Our target is a bacterial polyketide cyclase.

Target sequence: MSATNHNNAADLILTRVVDVPPALVWTAWTVPKHLEQWYCPRPYGARVVEMDVRPGGAFHCLILDPKGDVMEDIPGCYLEVVDKERLSFTSALTAGYRPVNGSSGFPFLFTAIITFEAVNGGSCRYTVRALHGDEADARKHADMGFHDGWGTALDQLVAYAKAHLAE

Starting minibinder: METVAEMIEKLSPRQRRLYDRYMRAQRKHNLRPTRRSRRRVRRLARRVIKHPEIVDIVKTLAGAPGELGIGKPVYEAAKEAAQ

Modelled complex:
Amino acid sequence: MSATNHNNAADLILTRVVDVPPALVWTAWTVPKHLEQWYCPRPYGARVVEMDVRPGGAFHCLILDPKGDVMEDIPGCYLEVVDKERLSFTSALTAGYRPVNGSSGFPFLFTAIITFEAVNGGSCRYTVRALHGDEADARKHADMGFHDGWGTALDQLVAYAKAHLAE
Amino acid sequence: METVAEMIEKLSPRQRRLYDRYMRAQRKHNLRPTRRSRRRVRRLARRVIKHPEIVDIVKTLAGAPGELGIGKPVYEAAKEAAQ
Repeated sequence: MSATNHNNAADLILTRVVDVPPALVWTAWTVPKHLEQWYCPRPYGARVVEMDVRPGGAFHCLILDPKGDVMEDIPGCYLEVVDKERLSFTSALTAGYRPVNGSSGFPFLFTAIITFEAVNGGSCRYTVRALHGDEADARKHADMGFHDGWGTALDQLVAYAKAHLAE
Repeated sequence: METVAEMIEKLSPRQRRLYDRYMRAQRKHNLRPTRRSRRRVRRLARRVIKHPEIVDIVKTLAGAPGELGIGKPVYEAAKEAAQ
């Protein structure tokens, strides 16, 4: 049996075909100044503290309110980086695979696995799989708006990529 | 698809004041958690759940990749109200 994806009750999945190629979606995800423009639904924003896009590298953002004040401090760690194909990170670890300390008040920990597949002459099949510790956490994440939130962020990514990256 | 900014603009003045108070309280709690700040957020969340338009905004923000931690009090308030 292959160690490929299993449908798991602790996972949430969003799949969309978007009319930008994988390379642009990848660039929007992996270049700090671009990620800051789409990552958070406007008028909320993001500021990258550190983004070292390699296995074990820091993925550390601040989330900003509309006035630019910090609302959240979100450390994280990249797990897999396969150029233009697959990007994985987790909120459970910080740089160097170190476990996060304690009780930030964050509702749950999860791992995101994102794939970018070329389809239909210039489009990308974008798939996010969010892995949770158990089904109860996955259900809470879904009820708290996973599909709406990641969908909105993806819409912003696509609009940004078309406006600024497609030249 | 309607943006979060557009959703906020559609709130009535009363809804907007409640939304702003909830978000301010939640920010305070996220940065420095205390029993008092938790209690205030929970009280405001019980008012928020009566306004589907505000709930939709909170869910969109809380579910986004940035993971604003604002969704949990609204989820809990809705669960309590359903009992």

Every structure here comes from a model, and every effect on binding is a prediction drawn from those modelled interfaces, with nothing measured.

## Mutant 1: M23V and P65F

We begin with M23V and P65F on the binder, and in the model this change seems to hurt badly. V23, in helix 2, still meets the target's Y44 and M71. But the loop proline at 65 nestles against the target's Y39, W150 and A153, whereas phenylalanine finds no lasting partner. That loss is the likelier cause, though the swaps come together. The starting design remains our reference.

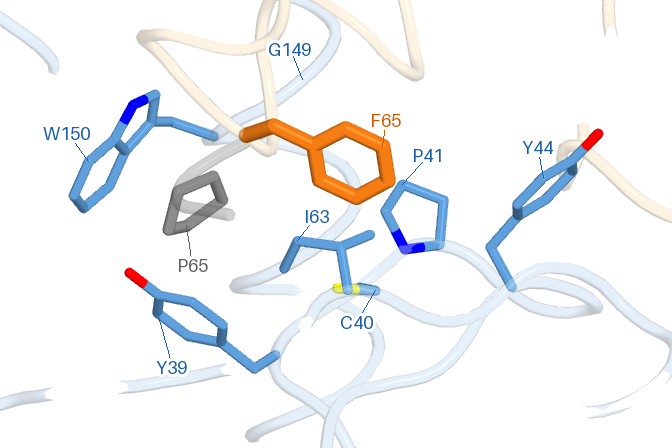
P65F near the target's Y39, P41 and W150, with the old side chain gray, the new one orange and target residues blue. Throughout, dashed lines are the polar contacts of just the one model drawn; the description keeps to bonds found in a majority of the models.

## Mutant 2: A5E and K72E

Against the target, the A5E and K72E mutant is predicted to perform better than the reference. In helix 1, position 5 trades a backbone hydrogen bond with the target's R42 for contact with R42 and P43. In helix 5, K72 only grazes the target's M144, while glutamate reaches P107 and forms a salt bridge with K140. The binder's E76 now pairs with K140 too. Complementary charge plausibly helps, and both swaps go into the new reference.

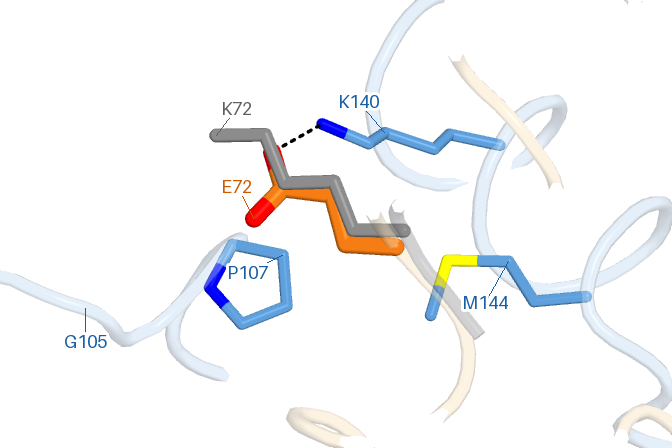
K72E beside the target's P107, K140 and M144.

## Mutant 3: P65V and E76R

With P65V and E76R on the binder, predicted binding goes down. Valine keeps the target's Y39 but lets go of W150 and A153. Arginine at 76 gives up the salt bridge and brings a positive charge toward the target's positive K140. Either could explain the drop, and we keep neither.

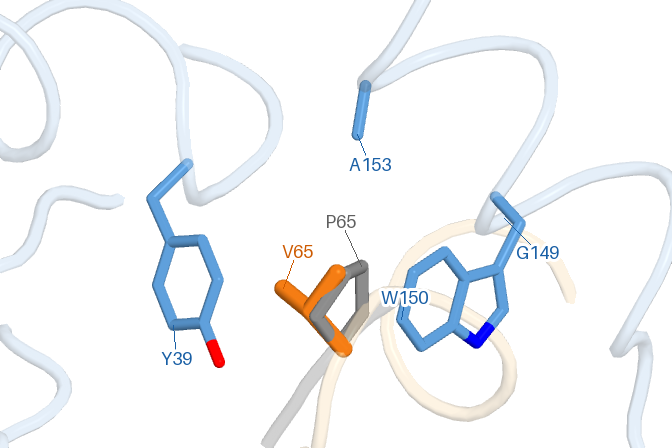
P65V with the target's Y39, W150 and A153.

## Mutant 4: A62L and A64D

The A62L and A64D change seems to hurt severely: the model cannot place this binder with any confidence. In the reference, A62 in helix 4 skims the target's M144, and the loop residue A64 lies against P41 and G149. Crowding or a buried charge might be responsible, but we have no reliable new contacts to check. The reference stands.

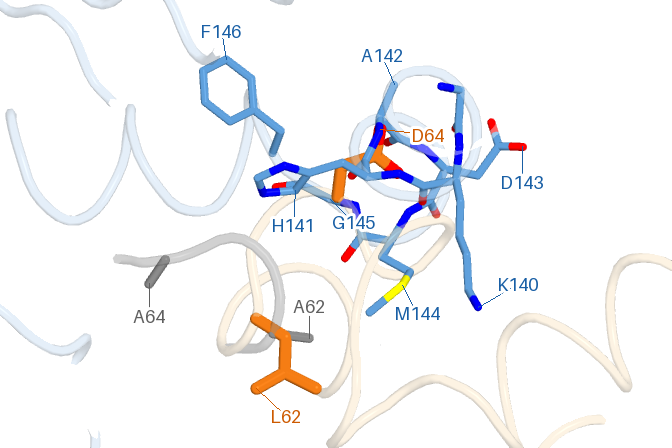
A62L and A64D, laid onto the earlier design's pose, near the target's H141, M144 and F146.

## Mutant 5: E5M and Y19L

The E5M and Y19L mutant is predicted to perform on par with the reference. Methionine touches the target's R42 and P43 just as glutamate does. Leucine in helix 2 has no hydroxyl, and the hydrogen bond to the target's Y44 disappears. Unless the effects cancel, neither that bond nor the charge at 5 matters much. We leave both swaps behind.

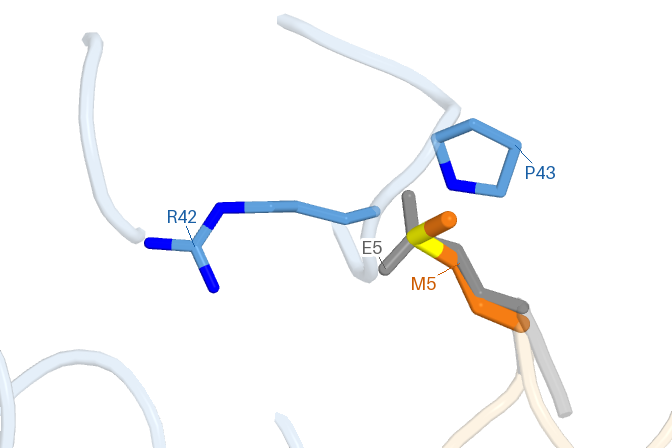
E5M next to the target's R42 and P43.

## Mutant 6: A62V and Y75L

Put A62V and Y75L on the binder, and computed binding falls sharply. Valine makes fuller contact with the target's M144. But in helix 5, where tyrosine spans the target's K140, D143 and M144, the shorter leucine reaches only M144. Contacts also shift around binder residues 30, 67 and 68, so the damage may go beyond the missing ring. We keep the reference.

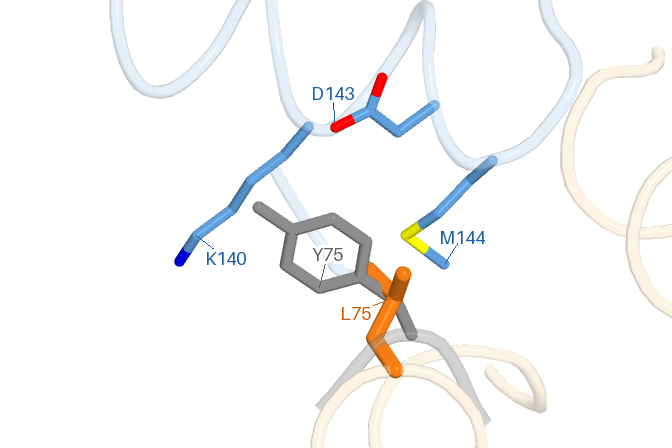
Y75L against the target's K140, D143 and M144.

## Mutant 7: R27M and A64N

In the prediction, the R27M and A64N change seems to hurt. R27, in helix 2, donates a hydrogen bond to the backbone of the target's V70. Methionine cannot, and retains only the contact with M71. The binder's N30 also loses its bond to the target's M71 backbone. N64 keeps alanine's partners, P41 and G149, so the lost bonds are the more visible explanation. Neither swap stays.

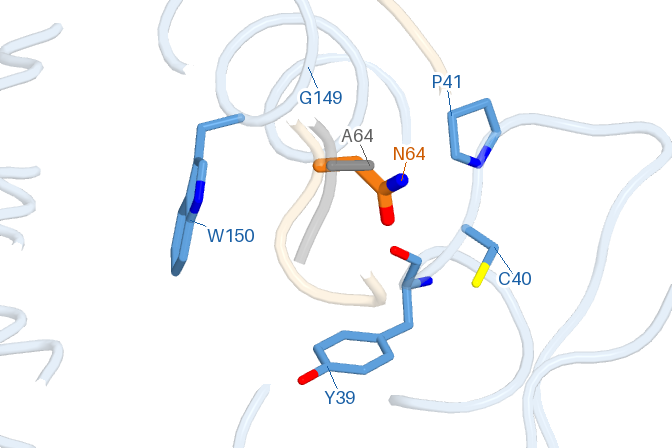
A64N near the target's P41, G149 and W150.

## Mutant 8: L68W and G69S

The L68W and G69S mutant is expected to outperform the reference. In the reference, the loop residue L68 faces the target's P107, F108, F110 and H141. Tryptophan settles into a different patch, made of the target's C40, P41, Y44, I63 and E72, whose largely nonpolar surface should suit a broad ring. At the start of helix 5, serine keeps glycine's backbone hydrogen bond to the target's E72 and adds one from its side chain. We cannot divide the credit, and this pair joins the reference.

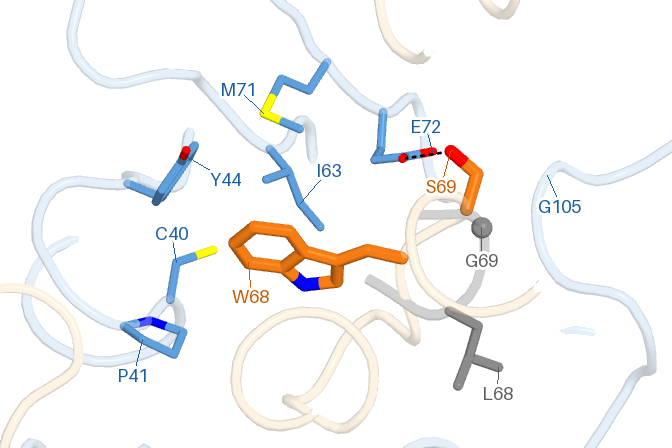
L68W and G69S among the target's C40, P41, Y44, I63 and E72.

## Mutant 9: T60I and W68E

With T60I and W68E, predicted binding drops below the new reference. Isoleucine in helix 4 keeps the target's T152 and adds P41, although the neighbouring K59 loses its hydrogen bond to the target's D143 backbone. Glutamate at 68 leaves the tryptophan's patch for the target's P107 and F108, which offer no countercharge. Vacating that patch probably contributes, and we discard both swaps.

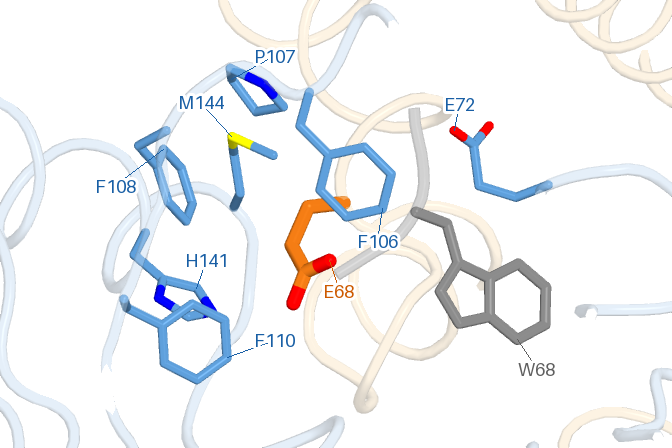
W68E near the target's P107, F108 and F110.

## Mutant 10: E67M and W68E

The E67M and W68E change seems to do essentially nothing to modelled binding. E68 again turns toward the target's P107 and F108. This time, though, the adjacent loop position 67 moves from the target's F106 and F110 to Y44 and I63. Methionine may be covering part of the surface that tryptophan leaves bare. With no gain, the reference holds.

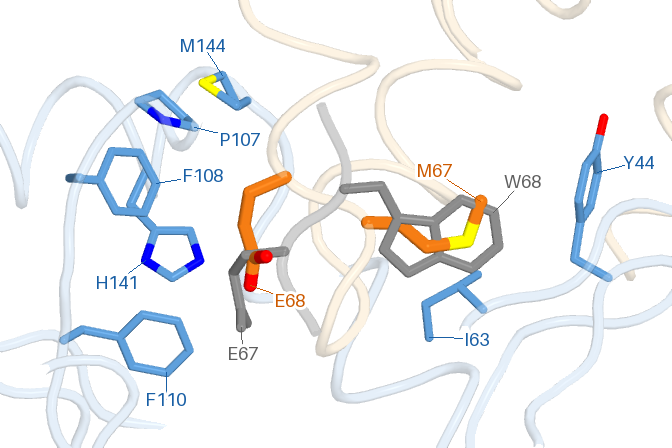
E67M and W68E with the target's Y44, I63, P107 and F108.

## Mutant 11: P33A and S37T

The P33A and S37T mutant comes out level with the reference in the prediction. Position 33 sits in a loop and 37 in helix 3, and neither makes sustained contact with the target before or after. That fits the flat result, and we carry neither forward.

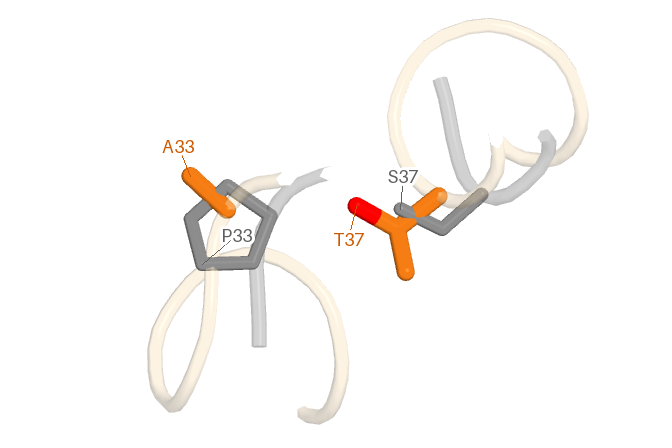
P33A and S37T, with no target residue close enough to draw.

## Mutant 12: R47E and A62G

With R47E and A62G on the binder, predicted binding is far down, and no dependable pose emerges. In the reference, R47 in helix 3 has no regular target partner, and A62 just brushes the target's M144, so contacts do not explain this. Reversing a charge or putting flexible glycine in a helix could unsettle the binder itself, but that is conjecture. We stay with the reference.

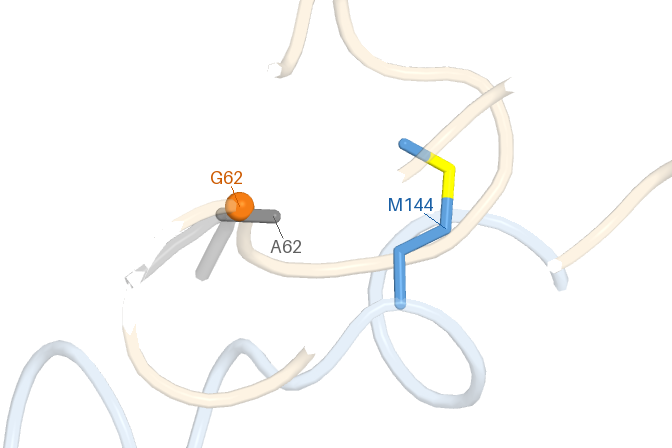
A62G, laid onto the earlier design's pose, beside the target's M144.

## Mutant 13: L61M and P65F

The L61M and P65F change seems to do serious harm in the model. Methionine in helix 4 preserves leucine's contacts with the target's P41 and Y44. Phenylalanine does find partners this time, the target's W29, Y39 and W150, but loses A153. Meanwhile the binder's W68 slips off the target's C40 and P41 toward F108, K140 and M144. Every replacement of P65 has accompanied a predicted loss, suggesting that compact, rigid proline shapes this loop. Both swaps are dropped.

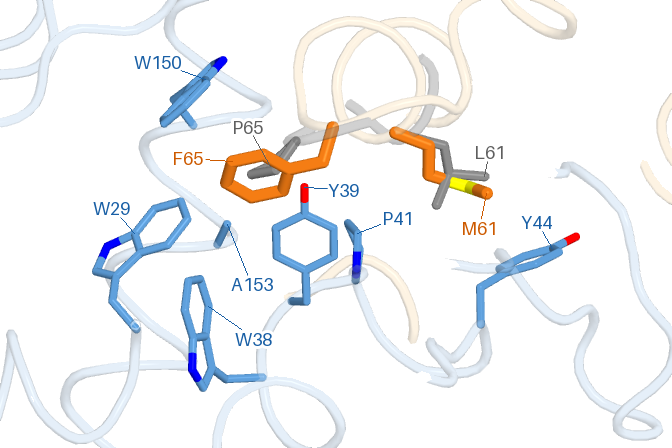
L61M and P65F near the target's W29, Y39, P41, Y44 and W150.

## Mutant 14: E2P and W68E

The E2P and W68E mutant is predicted to perform worse than the reference. Position 2, at the binder's tip, stays clear of the target either way. E68 moves to the target's P107, F108 and F110, and the binder's S69 loses its backbone bond to the target's E72. That points toward the missing tryptophan, so we keep the reference.

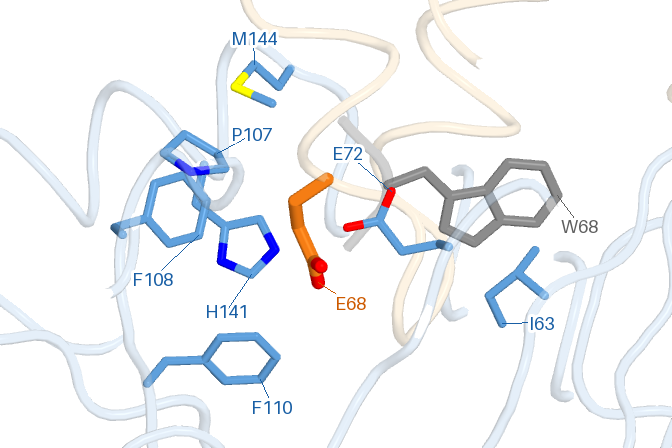
W68E with the target's I63, E72, P107, F108 and F110.

## Mutant 15: W68E and I70V

Pair W68E with I70V, and expected binding is down. Position 70, in helix 5, only skims the target's M71 and E72 as either residue. E68 once more retreats to the target's P107 and F108, and the binder's S69 loses the same backbone bond. W68E has held level only alongside E67M, which supports a need for nonpolar cover over the target's Y44 and I63. The reference is unchanged.

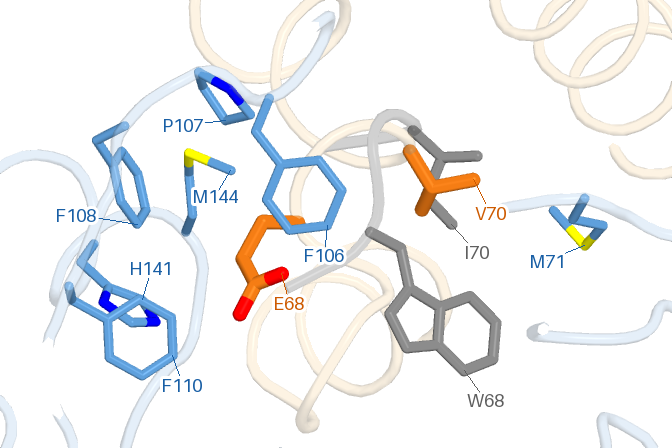
W68E and I70V near the target's M71, P107 and F108.

## Mutant 16: T60I and A62G

The T60I and A62G change seems to make no real difference to predicted binding. Isoleucine keeps the target's T152, and glycine, like alanine, scarcely meets M144. The binder's E67 gains a hydrogen bond to the target's H141, while K59 loses its bond to the target's D143. So glycine at 62 can be tolerated, at least in this company. We adopt neither swap.

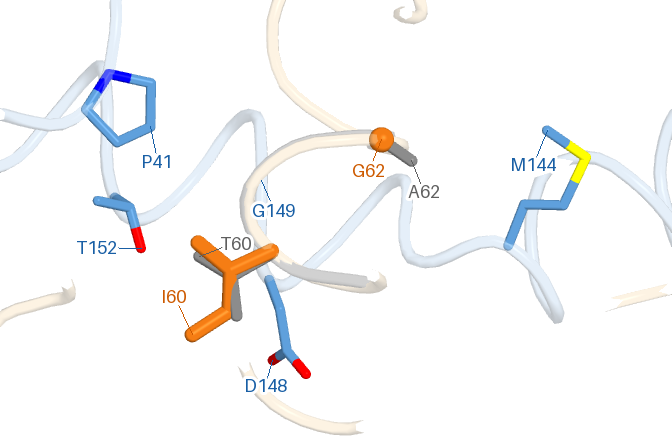
T60I and A62G near the target's M144, G149 and T152.

## Mutant 17: A62G and I70V

The A62G and I70V mutant is predicted to perform far worse than the reference, with no trustworthy placement on the target. Both positions are marginal to the interface, and each swap has appeared in a mutant that docks, so contacts leave this unexplained. Trimming both side chains might loosen the binder's own packing. We keep neither.

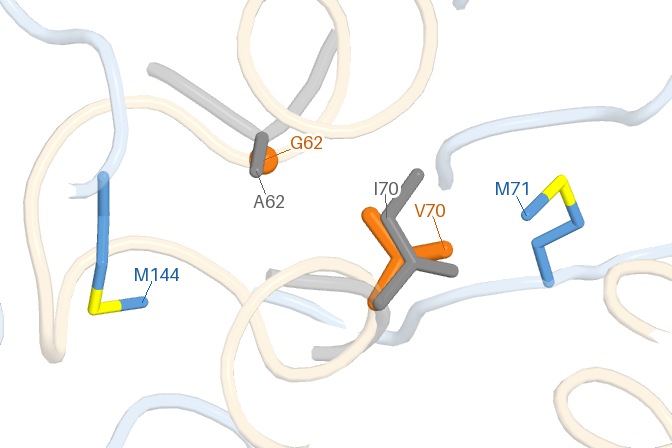
A62G and I70V, laid onto the earlier design's pose, near the target's M71 and M144.

## What this target wants

The best design is mutant 8, carrying A5E, K72E, L68W and G69S. It is predicted to bind better than the start, and its interface is modelled with confidence.

Final sequence: METVEEMIEKLSPRQRRLYDRYMRAQRKHNLRPTRRSRRRVRRLARRVIKHPEIVDIVKTLAGAPGEWSIGEPVYEAAKEAAQ

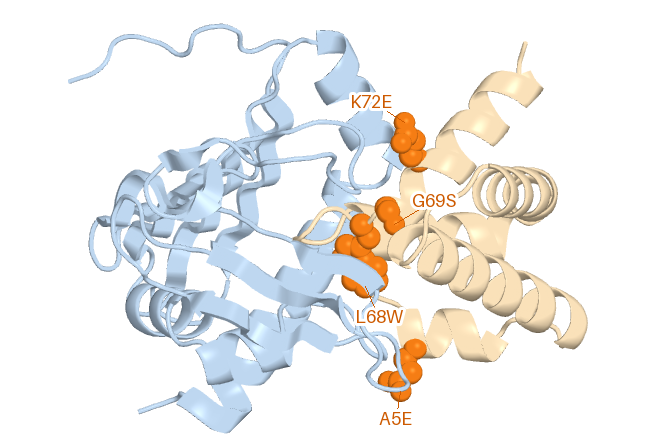
The whole final complex, with the target pale blue, the binder pale orange and side chains that differ from the start as orange spheres.

The predictions favor a well-fitted binder loop: small A64 against the target's P41 and G149, proline at 65 against Y39, W150 and A153, and a large nonpolar side chain over Y44 and I63, supplied here by W68. Beside the loop, they favor serine at 69, hydrogen bonded to the target's E72.

Along the binder's helices, they favor glutamates at 72 and 76 facing the target's K140, tyrosine at 75 across K140, D143 and M144, and a donor such as R27 for the target's V70 backbone. Binder positions 5, 19, 33 and 37 look more forgiving.

Since all the swaps come in pairs, these preferences are inferences. Still, the predictions argue against replacing P65, placing positive charge near the target's K140, or putting glutamate at 68 without nonpolar cover nearby. They also favor leaving A62 alone: it hardly touches the target, yet all but one of the mutants that alter it fare far worse.